The target, an invasion associated locus B family protein from bacteria, has the sequence: MKKIILINLISLFFLSFANANDPKSIGKFKNWETFTYDDGKGKICFAQTIPLERSPKNFVRKPSRLFVTFRKSEKIRDEVSVTSGHEYKSSSVTATSGKNEFSMFSQGNFAWLIDREEEASLIKTMKKASRLSILAKANNGRQTKDLYSMMGFTKAYNAAKKNCA

The starting binder, a nanobody, has the sequence: EVQLVESGGGLVQAGGSLRLSCAASGSSFSLKVVRWYRQAPGKQRELVASINNEGNAYYVDSVKGRFTISRDNAENTLYLQMNSLKPEDTAVYYCWDREPGPLSPSYWGQGTQVTVSS

Structure prediction before any mutation:
């Protein structure tokens, strides 16, 4: 029965199965891990983590992930994105750490930033903070909070940037 | 299968205008974070402008004030209005779409030629 939990960890590999090699880990930095991946169009580097806590516990949803992504050939740098494992209600996603708040744009089950100054400020916050919360509302009206550790973020981020910047 | 198709390119004199369109196809596909890129002869493809699903736009410095990116979500179509065109704007223009996330696929159009004569 405990072996079923490992299936959820494999889901990241299956997301890329159709057309490309699986992502390759290039370092594990406490709560964060950095990967490289070649999608056939170019090299992609990303740092990712999973939440420490997911609330409420009685809301069944897909896995949560927080990412920072680099795609050199497509000039994507410092792309912060998140999924909370549910479809987002529009204008409901906020990243918070202490008094710092960042409103995120969303479509479907992903949220992100497009303003480069806001994204740089969020990354600066993630480098300095110990934790980051993602607050959101699902289309069904349920509210979610995912708590992420920032322990190891700076090293994971630098590894991604070095390999794909 | 997602397919992006650009149109509206052509030959224009310096100072003129062109409006590029990019239409997306696919039964359940809608444009997410979309960009215009361009590639001049002998050069690498470069970003021109980006727009998200809520209409927030970004422009590279060389086109600010001259180019306007926009989208029509009802028609699932991306536009680039290019005013005050310069010979340096001569390139193949590509539309590009991607859902954010490290493993999300990106989609390229075939490109449309823009030629600005002096």
């Amino acid at each position: 029965m405990k072996k079923i939990i490992l299936i959820n960890l494999i889901s990241l590999f299956f997301l890329s199965f159709a057309n490309a090699n699986d992502p390759k880990s290039i370092g594990k930095f406490k709560n964060w891990e950095t990967f490289t991946y070649d999608d056939g169009k170019g090299k992609i580097c990303f740092a990712q983590t999973i939440p420490l806590e997911r609330s409420p516990k009685n809301f069944v949803r897909k896995p949560s992930r927080l990412f920072v992504t680099f795609r050199k050939s497509e000039k994507i740098r410092d792309e912060v994105s998140v999924t909370s494992g549910h479809e987002y209600k529009s204008s409901s996603v906020t990243a918070t750490s202490g008094k710092n708040e960042f409103s995120m744009f969303s479509q479907g089950n992903f949220a992100w930033l497009i303003d480069r100054e806001e994204e740089a400020s969020l990354i600066k916050t993630m480098k300095k903070a110990s934790r980051l919360s993602i607050l959101a509302k699902a289309n069904n009206g349920r509210q979610t909070k995912d708590l992420y550790s920032m322990m190891g973020f700076t090293k994971a981020y630098n590894a991604a940037k070095k390999n794909c910047a | 299968e997602v397919q992006l198709v650009e149109s509206g390119g052509g030959l224009v004199q310096a100072g003129g205008s062109l409006r590029l369109s990019c239409a997306a196809s696919g039964s359940s596909f809608s444009l997410k974070v979309v960009r215009w890129y361009r590639q001049a002869p002998g050069k690498q493809r470069e970003l021109v402008a980006s727009i998200n699903n809520e209409g927030n736009a970004y422009y590279v410095d060389s086109v600010k004030g001259r180019f306007t990116i926009s989208r029509d979500n009802a028609e699932n179509t991306l536009y680039l209005q290019m005013n005050s065109l310069k010979p340096e704007d001569t390139a193949v223009y590509y539309c590009w779409d991607r859902e954010p996330g490290p493993l999300s696929p990106s989609y390229w159009g075939q490109g449309t030629q823009v030629t600005v004569s002096s």

Numbering runs sequentially along each chain, with no antibody scheme applied. All structures and effects on binding here are a model's predictions, not measurements.

The site is mostly β-strand and adjoining loops, with exposed aromatics (Phe46, Phe67, Trp112) and a charged cluster (Arg71, Glu74, Glu79). Binder Val33 in CDR1 rests on target Trp112, and Asn53 in CDR2 hydrogen-bonds to target Gln107. CDR3 supplies the other main contacts. Each variant is compared with the parent sequence, meaning the best design so far.

Edited by Arg98Ser+Ser104Phe+Tyr107Asp, the binder is predicted to bind less strongly. All three lie in CDR3. In the parent, Arg98 forms a salt bridge with target Glu79 while sitting near the like-charged Arg71, the Ser104 backbone hydrogen-bonds to Arg71, and Tyr107 grazes target Lys41. The variant has no reliable placement, so the loss cannot be traced to one edit.

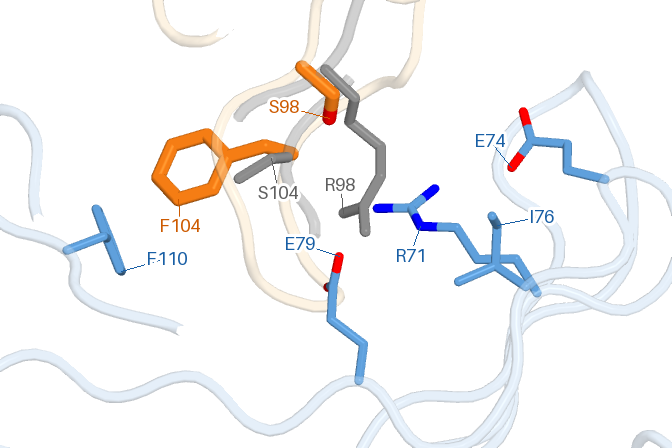
Ser104Phe and Arg98Ser near target Arg71, Glu74 and Glu79, with old side chains gray, new ones orange and target residues blue. Here and below, any dashes link polar atoms that lie close in one sampled model; only those that persist from model to model count as bonds in the text.

Arg98Val likely leaves complex formation about unaffected, and the parent stays. Valine gives up the salt bridge and only brushes target Arg71. The binder shifts, losing the backbone bond from its Pro102 to Arg71, but its Arg35 now pairs with Glu79, and its Tyr37 and Tyr58 reach target Ile76 and Asp115. These gains, with less charge repulsion, may offset the losses.

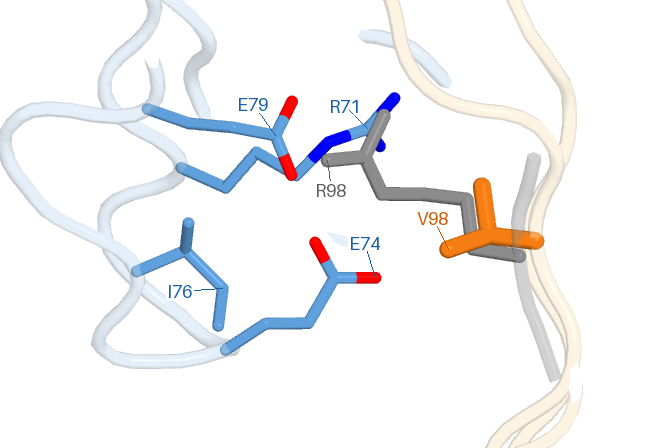
Arg98Val beside target Arg71 and Glu79.

Arg35Tyr+Pro100Thr+Ser106Asn computes as strongly negative for binding. Arg35 in CDR1 has no consistent contact in the parent. In CDR3, Pro100 skims target Phe110 and Trp112, while Ser106 hydrogen-bonds to target Glu74 and, through its backbone, Lys41. The model cannot place the variant with confidence; a looser loop or a disturbed bond to Glu74 could contribute.

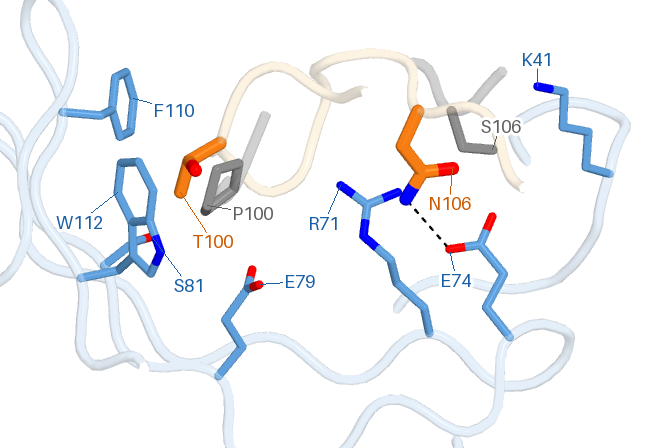
Pro100Thr and Ser106Asn with target Lys41, Glu74, Phe110 and Trp112.

With Asn52Phe+Arg98Gly+Ser106Gly, the binder is expected to hold the target less tightly. Asn52 in CDR2 lightly touches target Phe105, and the glycines remove the side chains that reach target Glu79 and Glu74. No dependable pose emerges, perhaps because CDR3 becomes too flexible.

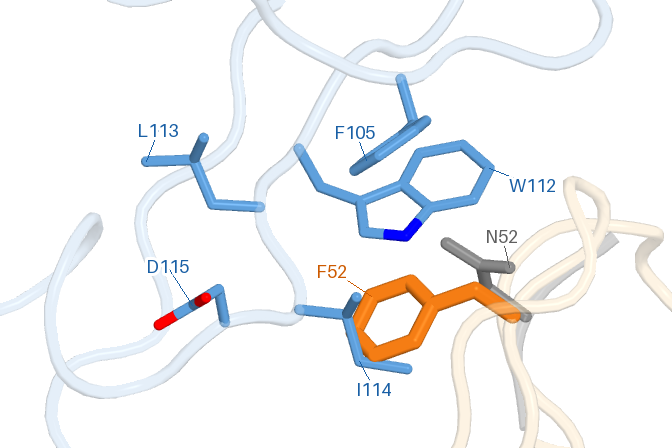
Asn52Phe, laid onto the parent's pose, near target Phe105, Trp112 and Ile114.

Ser104Pro likely disfavors complex formation. The serine's backbone bonds to target Arg71, whereas the proline variant finds no settled position. Proline restricts backbone angles and lacks an amide hydrogen, so it may distort this stretch of CDR3.

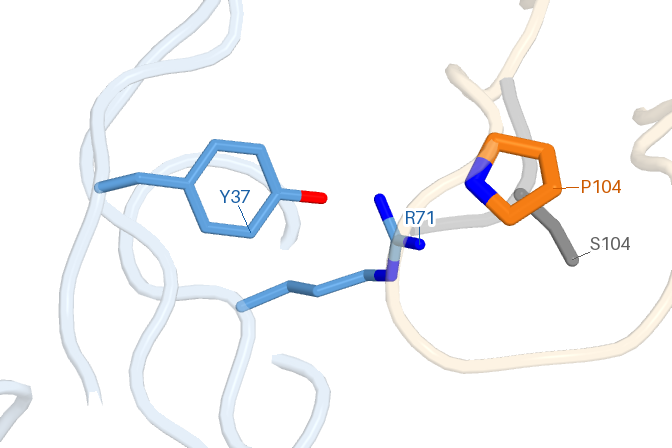
Ser104Pro with target Tyr37 and Arg71.

The computed outcome of Arg35Phe+Pro102Leu+Tyr107Asp is strongly negative. Arg35 and Tyr107 make little contact in the parent, but Pro102 in CDR3 lies against target Phe67 and offers its backbone to Arg71. Leucine keeps the hydrophobic character without the rigidity. That is one possible cause, though the variant's placement is too uncertain to tell.

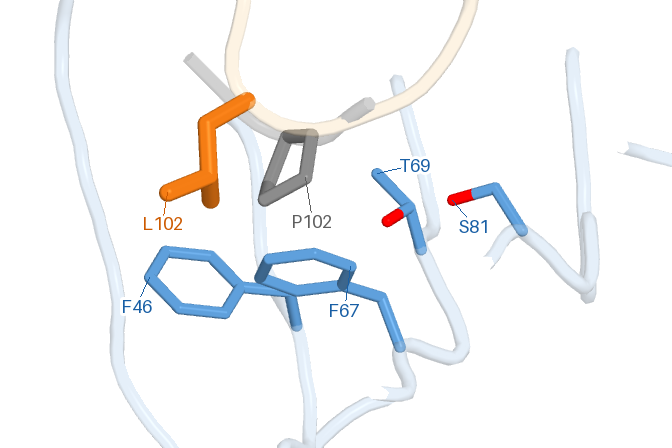
Pro102Leu near target Phe46, Phe67 and Thr69.

Edited by Ser30Gly+Arg98Asn+Pro100Lys, the binder should bind more weakly, according to the model. Ser30 in CDR1 has no regular partner. Asn98 cannot form a salt bridge with target Glu79, and Lys100 puts a flexible, charged chain where proline skirts target Phe110 and Trp112. No trustworthy pose separates these effects.

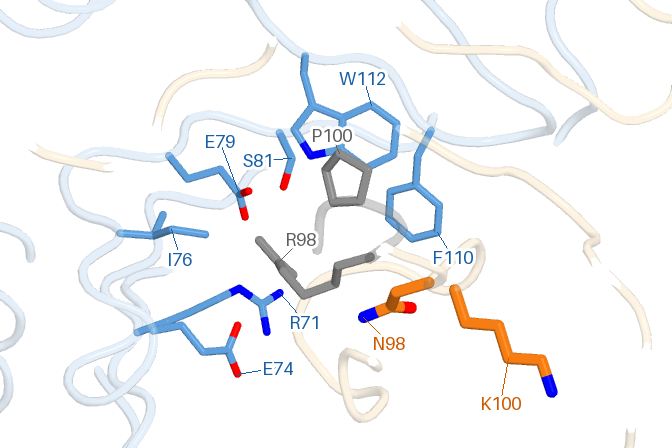
Arg98Asn and Pro100Lys with target Arg71, Glu79, Phe110 and Trp112.

Tyr58Glu is predicted to disfavor the complex. This CDR2 tyrosine makes no lasting contact in the parent, and the variant has no clear pose, so the contacts do not explain the result.

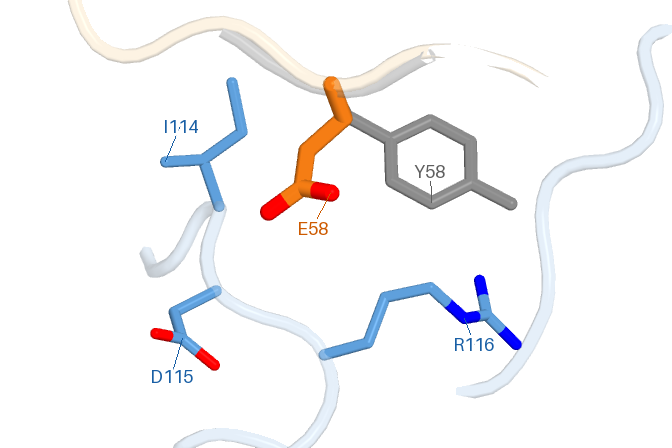
Tyr58Glu, laid onto the parent's pose, near target Ile114, Asp115 and Arg116.

Leu103Gly computes as negative for binding. The CDR3 leucine sits against target Phe46, and without it the binder is no longer convincingly docked. Glycine presumably costs both the hydrophobic contact and some loop stiffness.

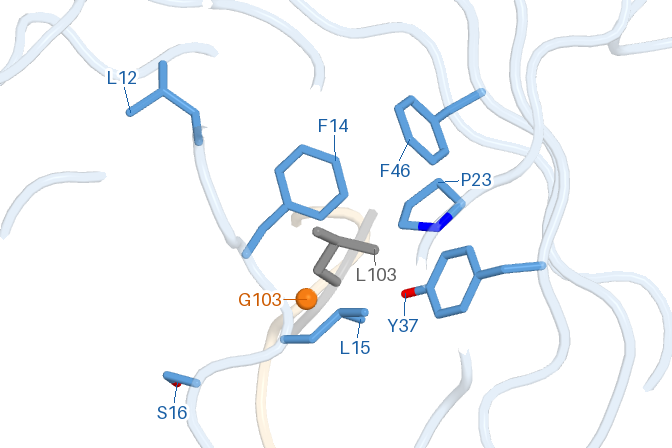
Leu103Gly near target Pro23, Tyr37 and Phe46.

With Tyr58Arg+Arg98Ser+Ser106Gly, predicted binding is weaker. Position 58 trades an unengaged ring for a positive charge, while CDR3 loses the side chains that bond to target Glu79 and Glu74. The pose is again undetermined, leaving each edit's share unknown.

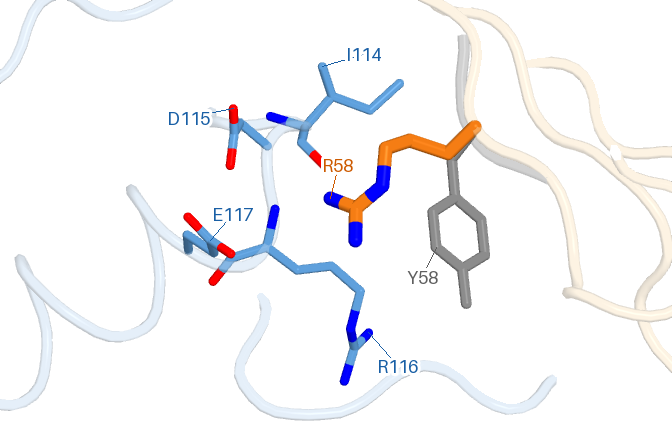
Tyr58Arg, laid onto the parent's pose, near target Asp115, Arg116 and Glu117.

Lys32Asp+Asn52Trp+Pro102Gly likely disfavors complex formation by a wide margin. Lys32 in CDR1 and Asn52 only graze target Gln107 and Phe105, whereas Pro102 engages target Phe67 and Arg71. The variant cannot be placed reliably. Losing the proline ring is a plausible cause, but the charge reversal and the bulky tryptophan may matter too.

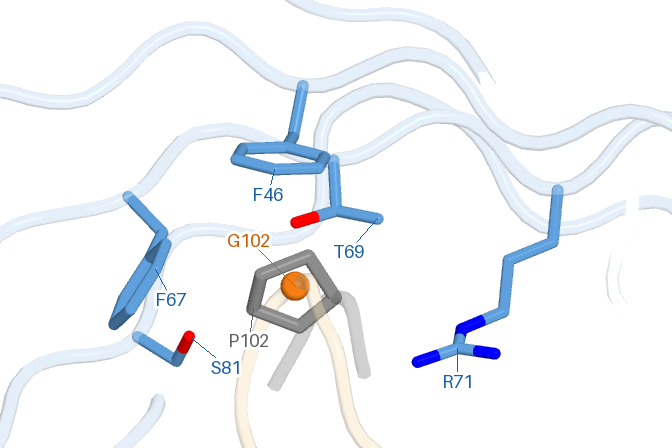
Pro102Gly with target Phe46, Phe67 and Arg71.

Leu31Ser+Val33Ile+Asn53Tyr computes as strongly positive for binding and becomes the parent sequence. In CDR1, Ser31 brushes target Ser106 and Gln107, where leucine had no stable contact. Ile33 keeps valine's contact with Trp112, extends to Phe105 and makes a backbone hydrogen bond to Gln107. In CDR2, Tyr53 leaves the asparagine's partner, Gln107, to lie against target Ser90 and Ser106, hydrogen-bonding to the latter's side chain and backbone.

The binder also shifts: its Arg35 now rests on target Trp112 and bonds to the Leu113 backbone, and its framework Tyr37 meets target Ile76. The larger side chains at 33 and 53 seem to fit this surface better, though the three edits share the credit.

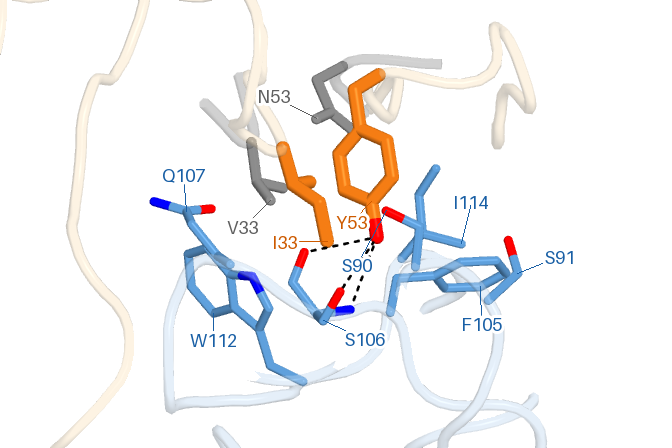
Val33Ile and Asn53Tyr, with the old binder laid onto the new pose, near target Ser90, Phe105, Ser106, Gln107 and Trp112.

Edited by Tyr53Asn, this parent is predicted to bind less strongly. Asparagine keeps none of the tyrosine's contacts with target Ser90 and Ser106. Binder Glu54 and Pro102 pick up Ser90 and Phe110, but Arg35, Tyr37 and Glu99 lose their links to target Leu113, Ile76 and Gln107. This isolates Tyr53 as a contributor, probably because its ring supplies both reach and packing surface.

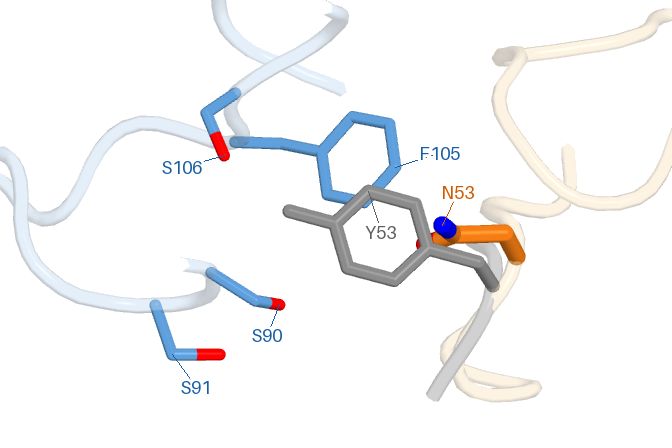
Tyr53Asn beside target Ser90 and Ser106.

Ile33Val+Tyr53Asn+Ala57Thr likely disfavors complex formation severely. Val33 loses isoleucine's contacts with target Phe105 and Trp112 and merely grazes Gln107. Asn53 is again unengaged, and Thr57 in CDR2 loses alanine's light touch on target Ile114. Binder Arg35 and Tyr37 also let go of Trp112, Leu113 and Ile76. The drop exceeds that of Tyr53Asn alone, which suggests a role for Ile33, although Thr57 could be responsible.

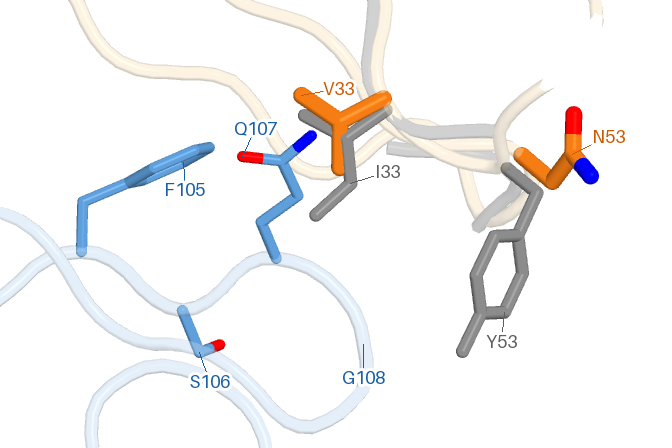
Ile33Val and Tyr53Asn, with the old binder laid onto the new pose, near target Phe105, Ser106 and Gln107.

Ser104Arg computes as positive for binding and is carried into the parent sequence. The serine's backbone bond to target Arg71 gives way to arginine lying against target Phe110. Neighboring Leu103 gains target Ile44, while binder Glu99 loses its bond to Gln107. Arginine's long chain and flat, charged tip suit an aromatic ring, and unlike proline it leaves the backbone unrestricted, which may explain the gain.

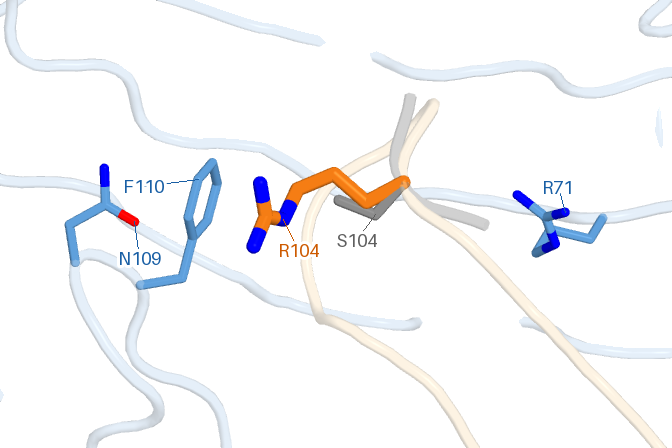
Ser104Arg with target Arg71, Asn109 and Phe110.

With Lys32Asn+Arg98Thr+Arg104Tyr, the binder is expected to bind far less strongly. In this parent, Lys32 lies along target Gln107 and Arg104 against Phe110. Arg98 contacts Arg71 and Trp112, pairs with Glu79 and bonds to Gln107 through its backbone. Three engaged, positively charged side chains go at once, and no credible pose remains. The earlier tolerance of Val98 may not extend to this arrangement.

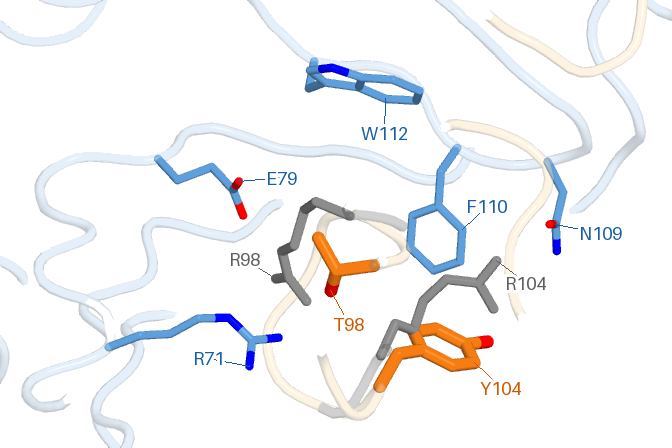
Arg98Thr and Arg104Tyr with target Arg71, Glu79, Phe110 and Trp112.

Tyr53Lys is predicted to disfavor the complex heavily. Tyrosine here hydrogen-bonds to target Ser90 and Ser106 and leans on Ser90, whereas lysine only brushes them. Binder Gly101 gains a backbone bond to Arg71, but Tyr37, Leu103 and Arg104 lose target Ile76, Ile44 and Phe110. Length alone seems insufficient; the rigid ring and its hydroxyl may steady the whole interface.

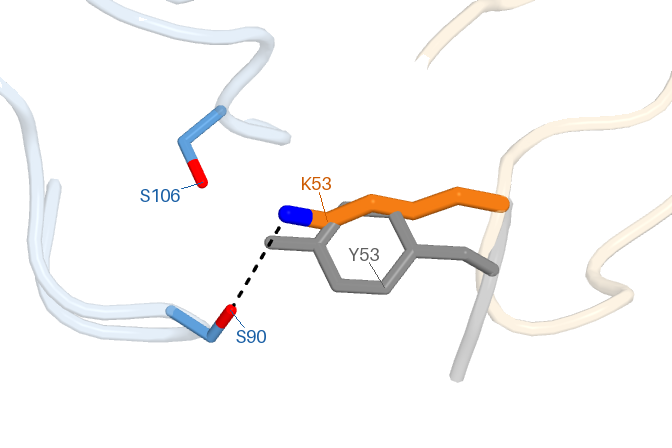
Tyr53Lys beside target Ser90 and Ser106.

Ser31Ala+Asn56Gln+Tyr58Phe computes as strongly negative for binding. Ser31 lightly touches target Gln107, and Asn56 in CDR2 grazes Phe105 and Ile114, while Tyr58 now lies across target Ile114, Asp115 and Arg116. These conservative edits remove two hydroxyls and lengthen an amide, yet the variant has no well-defined pose. The contacts do not explain so large a loss.

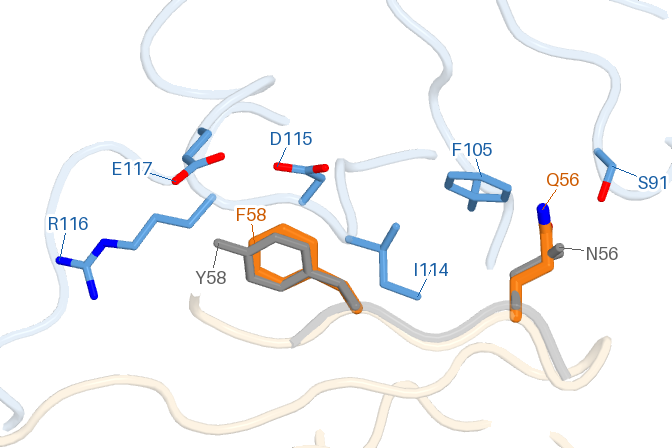
Tyr58Phe and Asn56Gln, laid onto the parent's pose, near target Phe105, Ile114, Asp115 and Arg116.

The best design overall carries Leu31Ser+Val33Ile+Asn53Tyr+Ser104Arg. It is predicted to bind far better than the start, with a confidently modelled interface, and its sequence is: EVQLVESGGGLVQAGGSLRLSCAASGSSFSSKIVRWYRQAPGKQRELVASINYEGNAYYVDSVKGRFTISRDNAENTLYLQMNSLKPEDTAVYYCWDREPGPLRPSYWGQGTQVTVSS

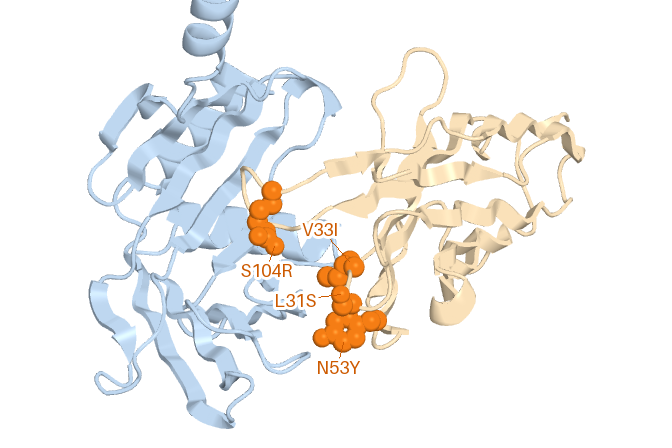
The final complex, with the target pale blue, the binder pale orange and side chains that differ from the start as orange spheres.

Against this target, the predictions favor nonpolar surface over the exposed aromatics, bordered by hydrogen bonds. Single edits give the clearest support to three binder positions: tyrosine at 53 for target Ser90 and Ser106, leucine at 103 for the patch around target Phe46, and arginine at 104 for target Phe110.

With less direct evidence, they favor keeping Ile33 and Arg35 on target Trp112, Pro100 and Pro102 against the aromatics, and Tyr58 across target Ile114 to Arg116. Binder Ser106 and Trp108 supply hydrogen bonds to target Glu74, and framework Tyr37 and CDR3 Trp96 cover Ile76. Arg98 pairs with target Glu79, although valine is tolerated there in the starting design.

The modelled outcomes argue against asparagine or lysine at 53, glutamate at 58, glycine at 103 and proline at 104. Every variant that replaces Pro100 or Pro102 also fares worse, always alongside other edits, so the predictions favor leaving those CDR3 prolines in place.